# An antibody Fv against the enamine deaminase RidA

The starting design is an antibody Fv modelled against a mostly helical face of RidA, an enamine deaminase of the YjgF/YER057c/UK114 family from Burkholderiaceae. All structures here are model-generated, and the binding effects are predicted from those interfaces, not measured.

Target: MKIDYLTLPGLAAPVGFSHVTVSGPGRLVHVSGQVSKDATGRLIGAGDLALQTDQVYANLFAALEAAGAGPADVVKVVTYVVDLSAEKAALVRTVRNRFLGSGPYPASTLVGVSSLVTPELLIEIDAMAAID

Starting design: VH: DVQLQESGPSLVKPSQTLSLTCSVTGDSITSDMWSWIRKFPGNRLEYMGYVSQLGGGLYNPSLKSRISITRDTSKNQYYLDLNSVTTEDTATYYCANDNLEYWGQGTLVTVSA VL: DIVLTQSPATLSVTPGNSVSLSCRASQSVSFLLHWYQQKSHESPRLLIKYISQSESGIPSRFRGRGRGTRFRLSINSVETEDFGMYFCQQGRLIPYTFGGGTKLEIK

Co-folded model of the target and the binder:
Amino acid sequence: MKIDYLTLPGLAAPVGFSHVTVSGPGRLVHVSGQVSKDATGRLIGAGDLALQTDQVYANLFAALEAAGAGPADVVKVVTYVVDLSAEKAALVRTVRNRFLGSGPYPASTLVGVSSLVTPELLIEIDAMAAID
Amino acid sequence: DVQLQESGPSLVKPSQTLSLTCSVTGDSITSDMWSWIRKFPGNRLEYMGYVSQLGGGLYNPSLKSRISITRDTSKNQYYLDLNSVTTEDTATYYCANDNLEYWGQGTLVTVSA
Amino acid sequence: DIVLTQSPATLSVTPGNSVSLSCRASQSVSFLLHWYQQKSHESPRLLIKYISQSESGIPSRFRGRGRGTRFRLSINSVETEDFGMYFCQQGRLIPYTFGGGTKLEIK
Repeated sequence: MKIDYLTLPGLAAPVGFSHVTVSGPGRLVHVSGQVSKDATGRLIGAGDLALQTDQVYANLFAALEAAGAGPADVVKVVTYVVDLSAEKAALVRTVRNRFLGSGPYPASTLVGVSSLVTPELLIEIDAMAAID
Repeated sequence: DVQLQESGPSLVKPSQTLSLTCSVTGDSITSDMWSWIRKFPGNRLEYMGYVSQLGGGLYNPSLKSRISITRDTSKNQYYLDLNSVTTEDTATYYCANDNLEYWGQGTLVTVSA
Repeated sequence: DIVLTQSPATLSVTPGNSVSLSCRASQSVSFLLHWYQQKSHESPRLLIKYISQSESGIPSRFRGRGRGTRFRLSINSVETEDFGMYFCQQGRLIPYTFGGGTKLEIK
């Protein structure tokens, strides 16, 4: 899939994301918010944001693979972190870079929330991809 | 240009604590997670664990009761402490960043009486 | 833990010939399979990340391929500087694990 990653001189220089991605024609892949549970539904990494982020990305990539998509097909990621701080954002970006590599990067939203569906969950990520 | 340098003793006695320092230059240690890896005689590599931007460690379960990885952001250093060592802990110890792209030169630690 | 099995343990080759090194995972590692080279008295060097992406400065004769649980590193026209140890590493699940290595040596 060809994806355009736009450079926009009227916007602040992005670090680790793109302001705009443009894709298509093709098919859209929508991945539901992933949380830190393994294939048996067991919570992974209680109290550990880094381990939860790792598991959530592993789940995200398993979902993308099932749709015939890879990391390079991802056009948008939305990340929800309980009680976000600068340190938590840096941690999440480190794990994200592990899975996304050196770029180009999808469009991205990273925000704090007060809670997720259960109190043990610290992070949730959804994504969109585009494939032929 | 991130550079990592291990330092510490080359000889440790059984039952003691092995303590190593990794000095990081070219980046702040708050920007990444930082790992320890060791290579045993016979070329087996083992991931030992990391310390995160939140200061918490995650450790290989095989080492969990013996290992601590900590950091000092003011010195831009992070540390390995491995308790109750035996001769089976003789290895070359490496520090590395999270994605294992940047490695220190390694330091051989021999555990013997 | 995810076990990575590398074969062969030793691979003898005449410079100029091509070789292929195998890495098999005990369960899927998705795209999170990486290859390292380690020469005598040096630190491991990242060669190939994410199955097939070359790290900056790595010669094009190094190529990775694979999917899921089966991976290979190819070296086309081996040069004398290529002799040493090669390790695969999975980044899918913590703790990360390494294969047992393949020693590439002169025939």

Binder residues carry the prefix H: (heavy chain) or L: (light chain), and unprefixed residues are the target's. Numbering is sequential along each chain.

The heavy chain covers the helix from E87 to R98, along with L49 to L51. The light chain reaches D54, P71 and the stretch from N97 to G101. Each design is built on the baseline, the best design so far, and compared with it.

Design 1. H:S31N changes a CDR-H1 serine that only grazes T94. The model suggests that the swap leaves affinity about where it was. Asparagine also just brushes T94, while L:Y50 loses its contact with F99. The position seems too peripheral for a modest polar change to matter.

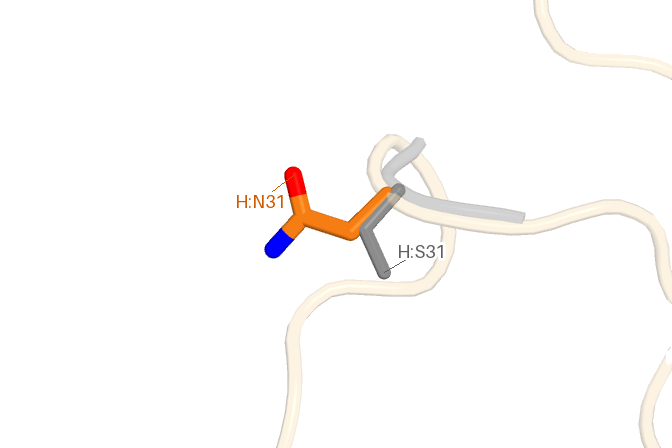
H:S31N, with no target residue near enough to draw; close-ups show the old side chain in gray, the new in orange and target residues in blue. The close-ups each come from a single predicted structure, whose polar contacts are dashed; the text counts only contacts that most of the models share.

Design 2. H:L54H replaces a CDR-H2 leucine lying against L49, E87, K88 and L91. Versus the baseline, this variant is probably a much weaker binder. The model cannot place it reliably. A polar ring likely suits the two target leucines poorly.

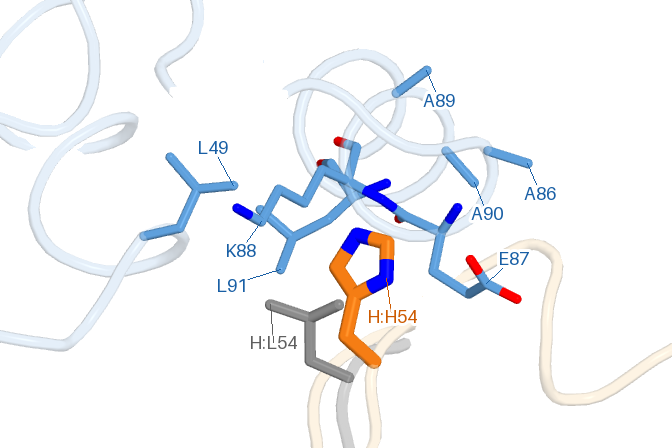
H:L54H laid onto the earlier design's pose, with L49 and A86 to L91.

Design 3. H:D32H in CDR-H1 comes with L:K49F in the framework, where the old residues lightly touch T94 and S102, respectively. The resulting Fv is predicted to bind far more loosely than the baseline. No dependable pose emerges. Such faint contacts do not explain the drop, and neither swap can be singled out.

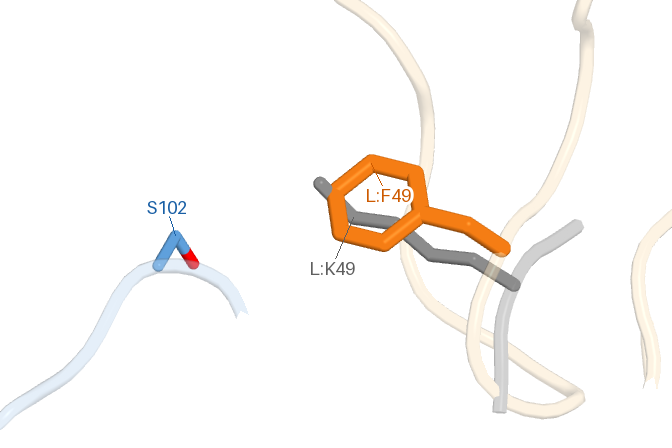
L:K49F beside S102.

Design 4. H:M33F changes a CDR-H1 methionine resting on A50, L91 and T94. The model suggests that affinity stays about the same. Phenylalanine keeps those partners and adds V95, and L:F31 reaches F99. However, H:Q53 loses packing on A90, L:F31 on G70 and L:Y50 on F99, so gains and losses may cancel.

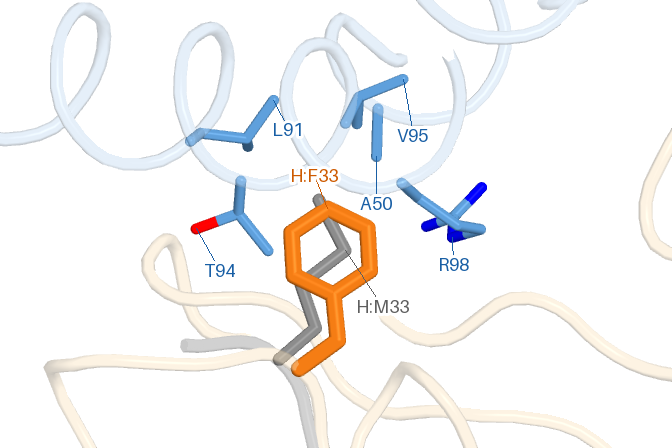
H:M33F with A50, L91, T94, V95 and R98.

Design 5. H:S52N in CDR-H2 is paired with L:I94L in CDR-L3. The serine skims L91, and the isoleucine sits against D54. Versus the baseline, this variant is probably the stronger binder, and both swaps carry forward. H:N52 now packs against L91 and H:D98 against R98, while L:L94 only brushes L51, D54 and R98. H:L54 loses L49, and L:Y96 no longer packs on R98. Fuller cover of L91 may help, but the credit belongs to the pair.

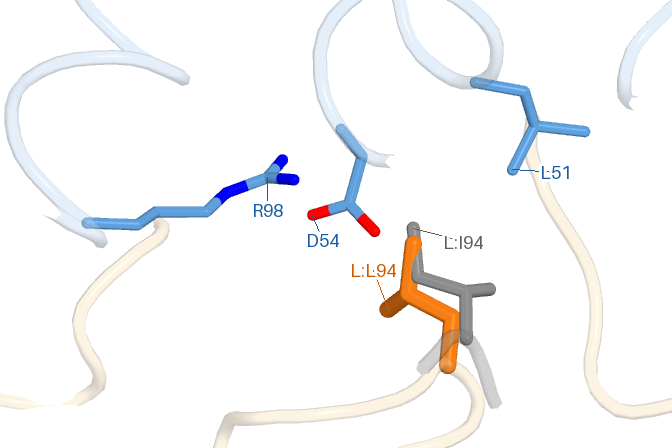
L:I94L with L51, D54 and R98.

Design 6. H:M33R replaces the methionine, which in this baseline contacts L91 and T94. The resulting Fv is expected to be a far looser binder. Its placement is uncertain. Arginine would put a positive charge on a largely nonpolar patch near R98, which plausibly explains why it fares worse than methionine or phenylalanine.

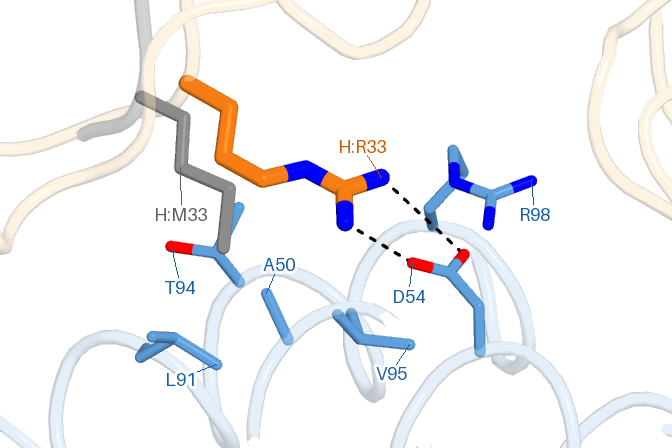
H:M33R with A50, D54, L91, T94, V95 and R98.

Design 7. L:L94N changes the leucine that lightly meets L51, D54 and R98. The model suggests that the swap lowers affinity. Asparagine holds no consistent contact with the target. Even loose nonpolar cover here, from leucine or isoleucine, may be worth having.

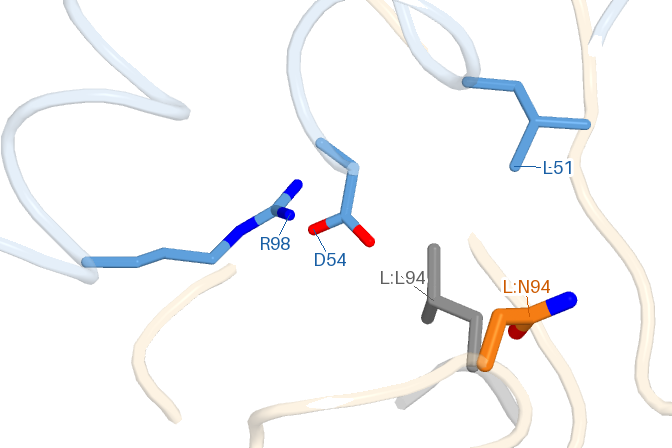
L:L94N with L51, D54 and R98.

Design 8. H:N52P and H:L58P replace CDR-H2 residues that rest on L91 and L51, respectively. Versus the baseline, this variant is probably much weaker. The model settles on no trustworthy pose. Proline restricts the backbone and removes its amide hydrogen, so either swap, or both, could distort the loop.

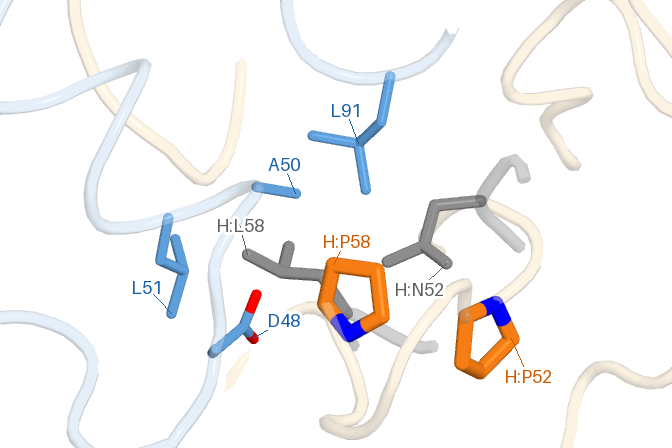
H:N52P and H:L58P laid onto the earlier design's pose, with D48, A50, L51 and L91.

Design 9. H:L54A shortens the leucine now lying against E87, K88 and L91. The resulting Fv is predicted to bind much more loosely than the baseline. It has no reliable position on the target. Taken with the histidine result, this suggests that the site needs both bulk and nonpolar character.

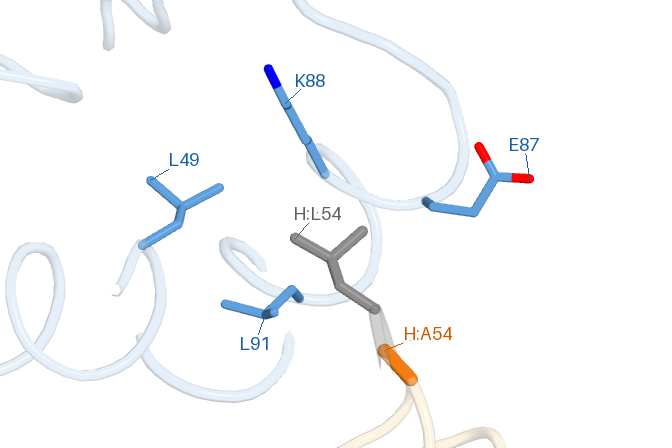
H:L54A with L49, E87, K88 and L91.

Design 10. H:D98G removes a CDR-H3 side chain that packs against T94 and R98 and forms a salt bridge with R98. The model suggests that affinity falls sharply. Glycine keeps no lasting target contact. R98 gains a hydrogen bond from the L:G91 backbone and packing from L:Y96, but these apparently cannot replace the charge pair.

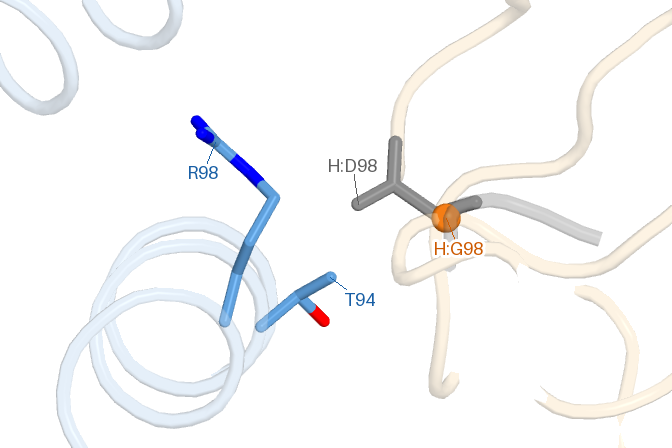
H:D98G with T94 and R98.

Design 11. H:D98E lengthens the same acidic partner of T94 and R98 by one carbon. Versus the baseline, this variant is probably an equally good binder, so aspartate stays. Glutamate keeps the salt bridge and the T94 contact, though not the packing on R98. Elsewhere, H:L54 reaches L49, L:F31 reaches L100 and L:L32 reaches R98. Charge appears to matter more than exact length.

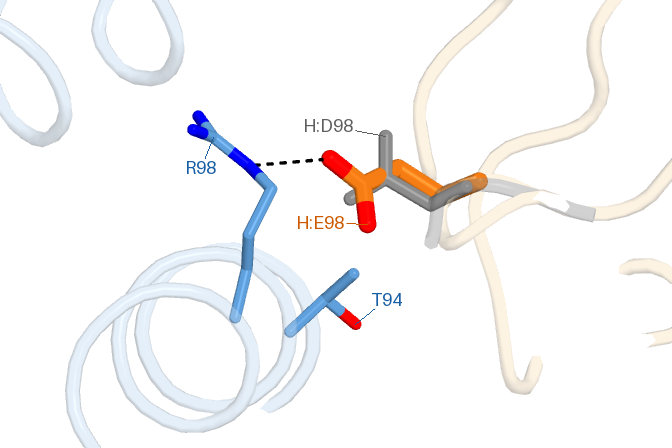
H:D98E with T94 and R98.

Design 12. L:Y96F removes the hydroxyl from a CDR-L3 tyrosine that hydrogen-bonds to R98. The resulting Fv is expected to bind about as tightly as the baseline, which keeps tyrosine. Phenylalanine packs against R98 instead, L:Q53 bonds to S102, and H:L54 and L:F31 pick up L49 and L100, respectively. The original bond seems replaceable.

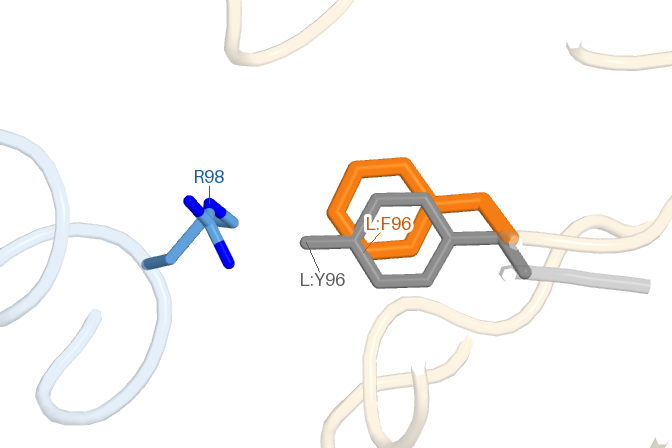
L:Y96F beside R98.

Design 13. L:F31H changes a CDR-L1 phenylalanine resting on P71. The model suggests that the swap raises affinity, and it joins the baseline. Histidine keeps P71, adds F61 and hydrogen-bonds to the F99 backbone. The likely advantage is a ring that still packs but also offers a polar nitrogen, which phenylalanine lacks.

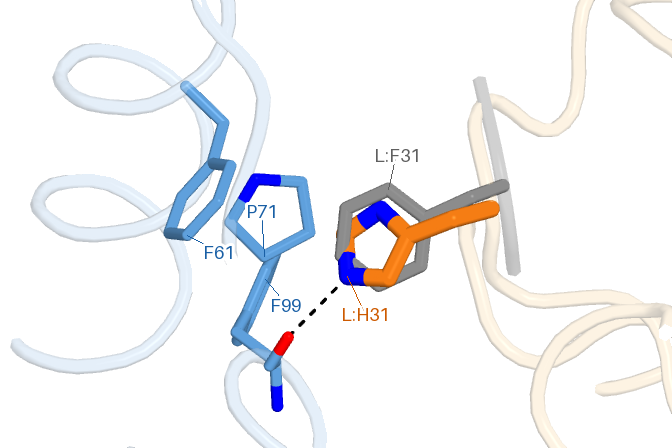
L:F31H with F61, P71 and F99.

Design 14. H:N52Y enlarges the asparagine, which now contacts A50 and L91. Versus the baseline, this variant is probably far weaker. Tyrosine keeps both partners, L:S28 bonds to E65 and L:L93 meets A58. However, H:Q53 loses its bond to the A90 backbone and its packing on A90 and L91. The large ring may push this neighbor out of place.

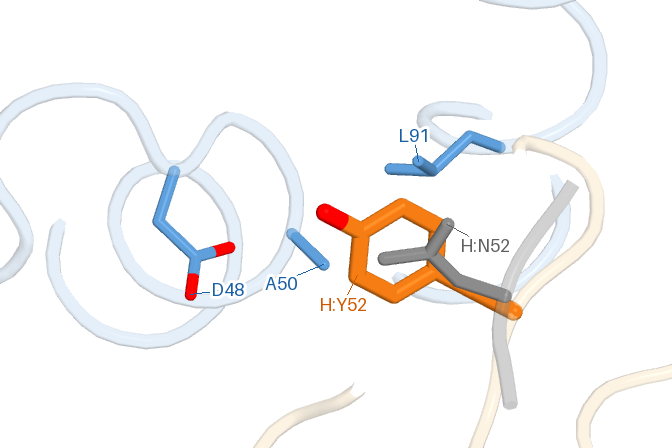
H:N52Y with D48, A50 and L91.

Design 15. H:M33F is tried on the current baseline, where methionine touches L91 and T94. The resulting Fv is predicted to bind about as tightly, so methionine stays. The ring adds A50, V95 and R98. As in design 4, broader contact brings no clear predicted gain, and here the contacts do not show why.

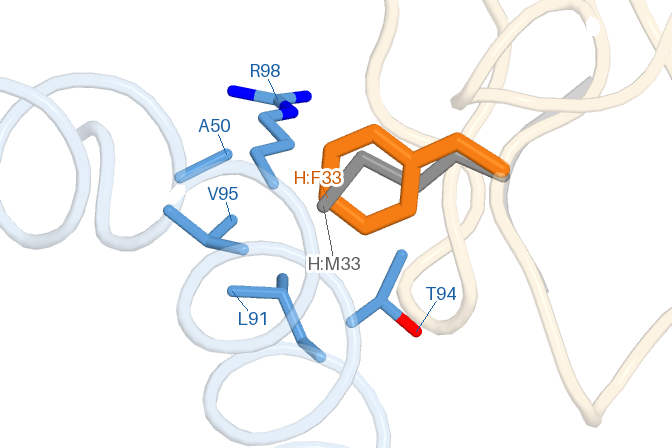
H:M33F with A50, L91, T94, V95 and R98.

Design 16. L:Y50H replaces a CDR-L2 tyrosine that hydrogen-bonds to the backbone of N97 and R98 and lies against R98 and G101. The model suggests that affinity rises, and the swap carries forward. Histidine keeps the R98 backbone bond, gives up the other contacts and packs against F99 and L100. The shorter ring may fit this helix end more snugly, outweighing the lost bond.

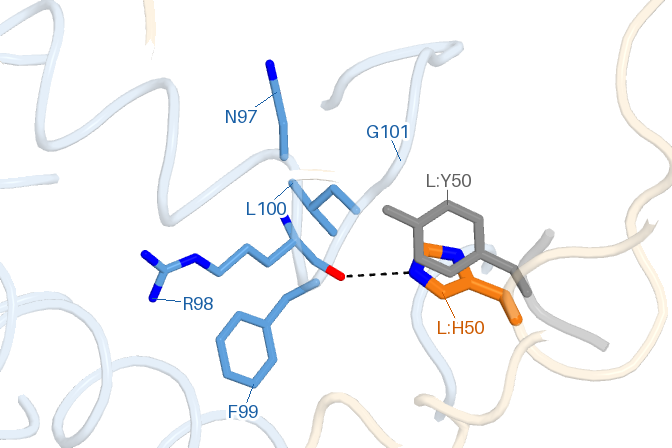
L:Y50H with N97, R98, F99, L100 and G101.

Design 17. H:Q53H changes a CDR-H2 glutamine that packs against A90 and L91 and hydrogen-bonds to T94 and the A90 backbone. Versus the baseline, this variant is probably a much weaker binder. Histidine keeps the packing and the T94 bond, and also rests on T94, but loses the A90 backbone bond. New contacts from H:M33 and H:Y50 to A50, and from L:L94 to D54, apparently do not compensate. Design 14 loses the same bond, which suggests that it matters.

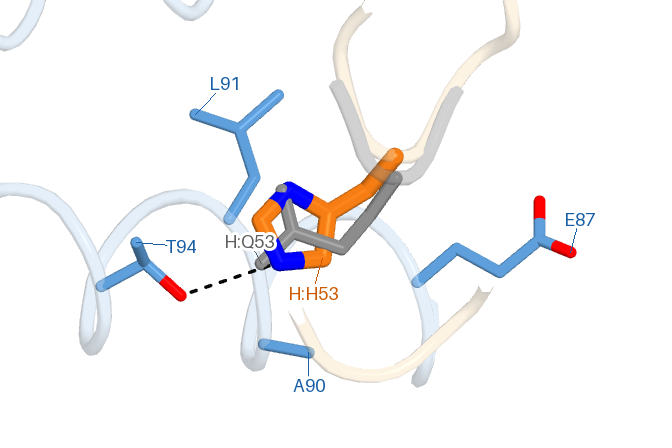
H:Q53H with E87, A90, L91 and T94.

The best overall is design 16, carrying H:S52N, L:I94L, L:F31H and L:Y50H. Its interface is modelled with confidence, and it is predicted to bind far better than the starting design.

Final design: VH: DVQLQESGPSLVKPSQTLSLTCSVTGDSITSDMWSWIRKFPGNRLEYMGYVNQLGGGLYNPSLKSRISITRDTSKNQYYLDLNSVTTEDTATYYCANDNLEYWGQGTLVTVSA VL: DIVLTQSPATLSVTPGNSVSLSCRASQSVSHLLHWYQQKSHESPRLLIKHISQSESGIPSRFRGRGRGTRFRLSINSVETEDFGMYFCQQGRLLPYTFGGGTKLEIK

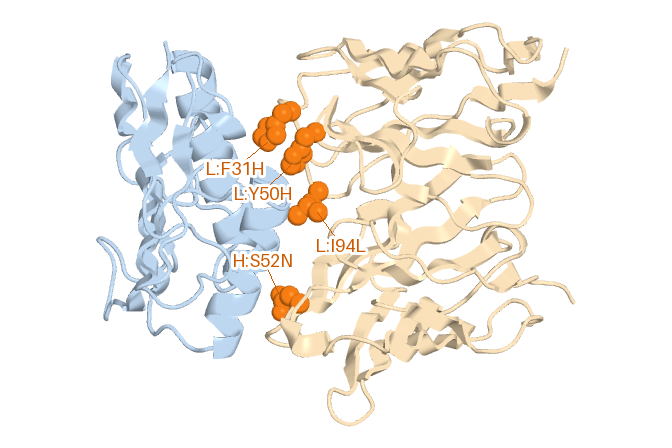
The final complex, with the target in pale blue, the binder in pale orange and side chains that differ from the start as orange spheres.

On this target, the predictions favor nonpolar cover around L91, with leucine at H:54 and methionine or phenylalanine at H:33. They favor glutamine at H:53, bonding to T94 and the A90 backbone, beside a compact residue such as asparagine at H:52. R98 calls for an acidic partner at H:98, while tyrosine and phenylalanine serve about equally at L:96. Histidines at L:31 and L:50 suit the helix end, where they combine packing with bonds to the backbone of F99 and R98, respectively. Leucine is preferred to asparagine at L:94.

The predictions disfavor a small or polar residue at H:54, positive charge at H:33, a bulky ring at H:52, histidine at H:53 and loss of the acid at H:98. The paired CDR-H2 prolines and the combination of H:D32H with L:K49F also fare poorly, though no single swap in either pair can be blamed.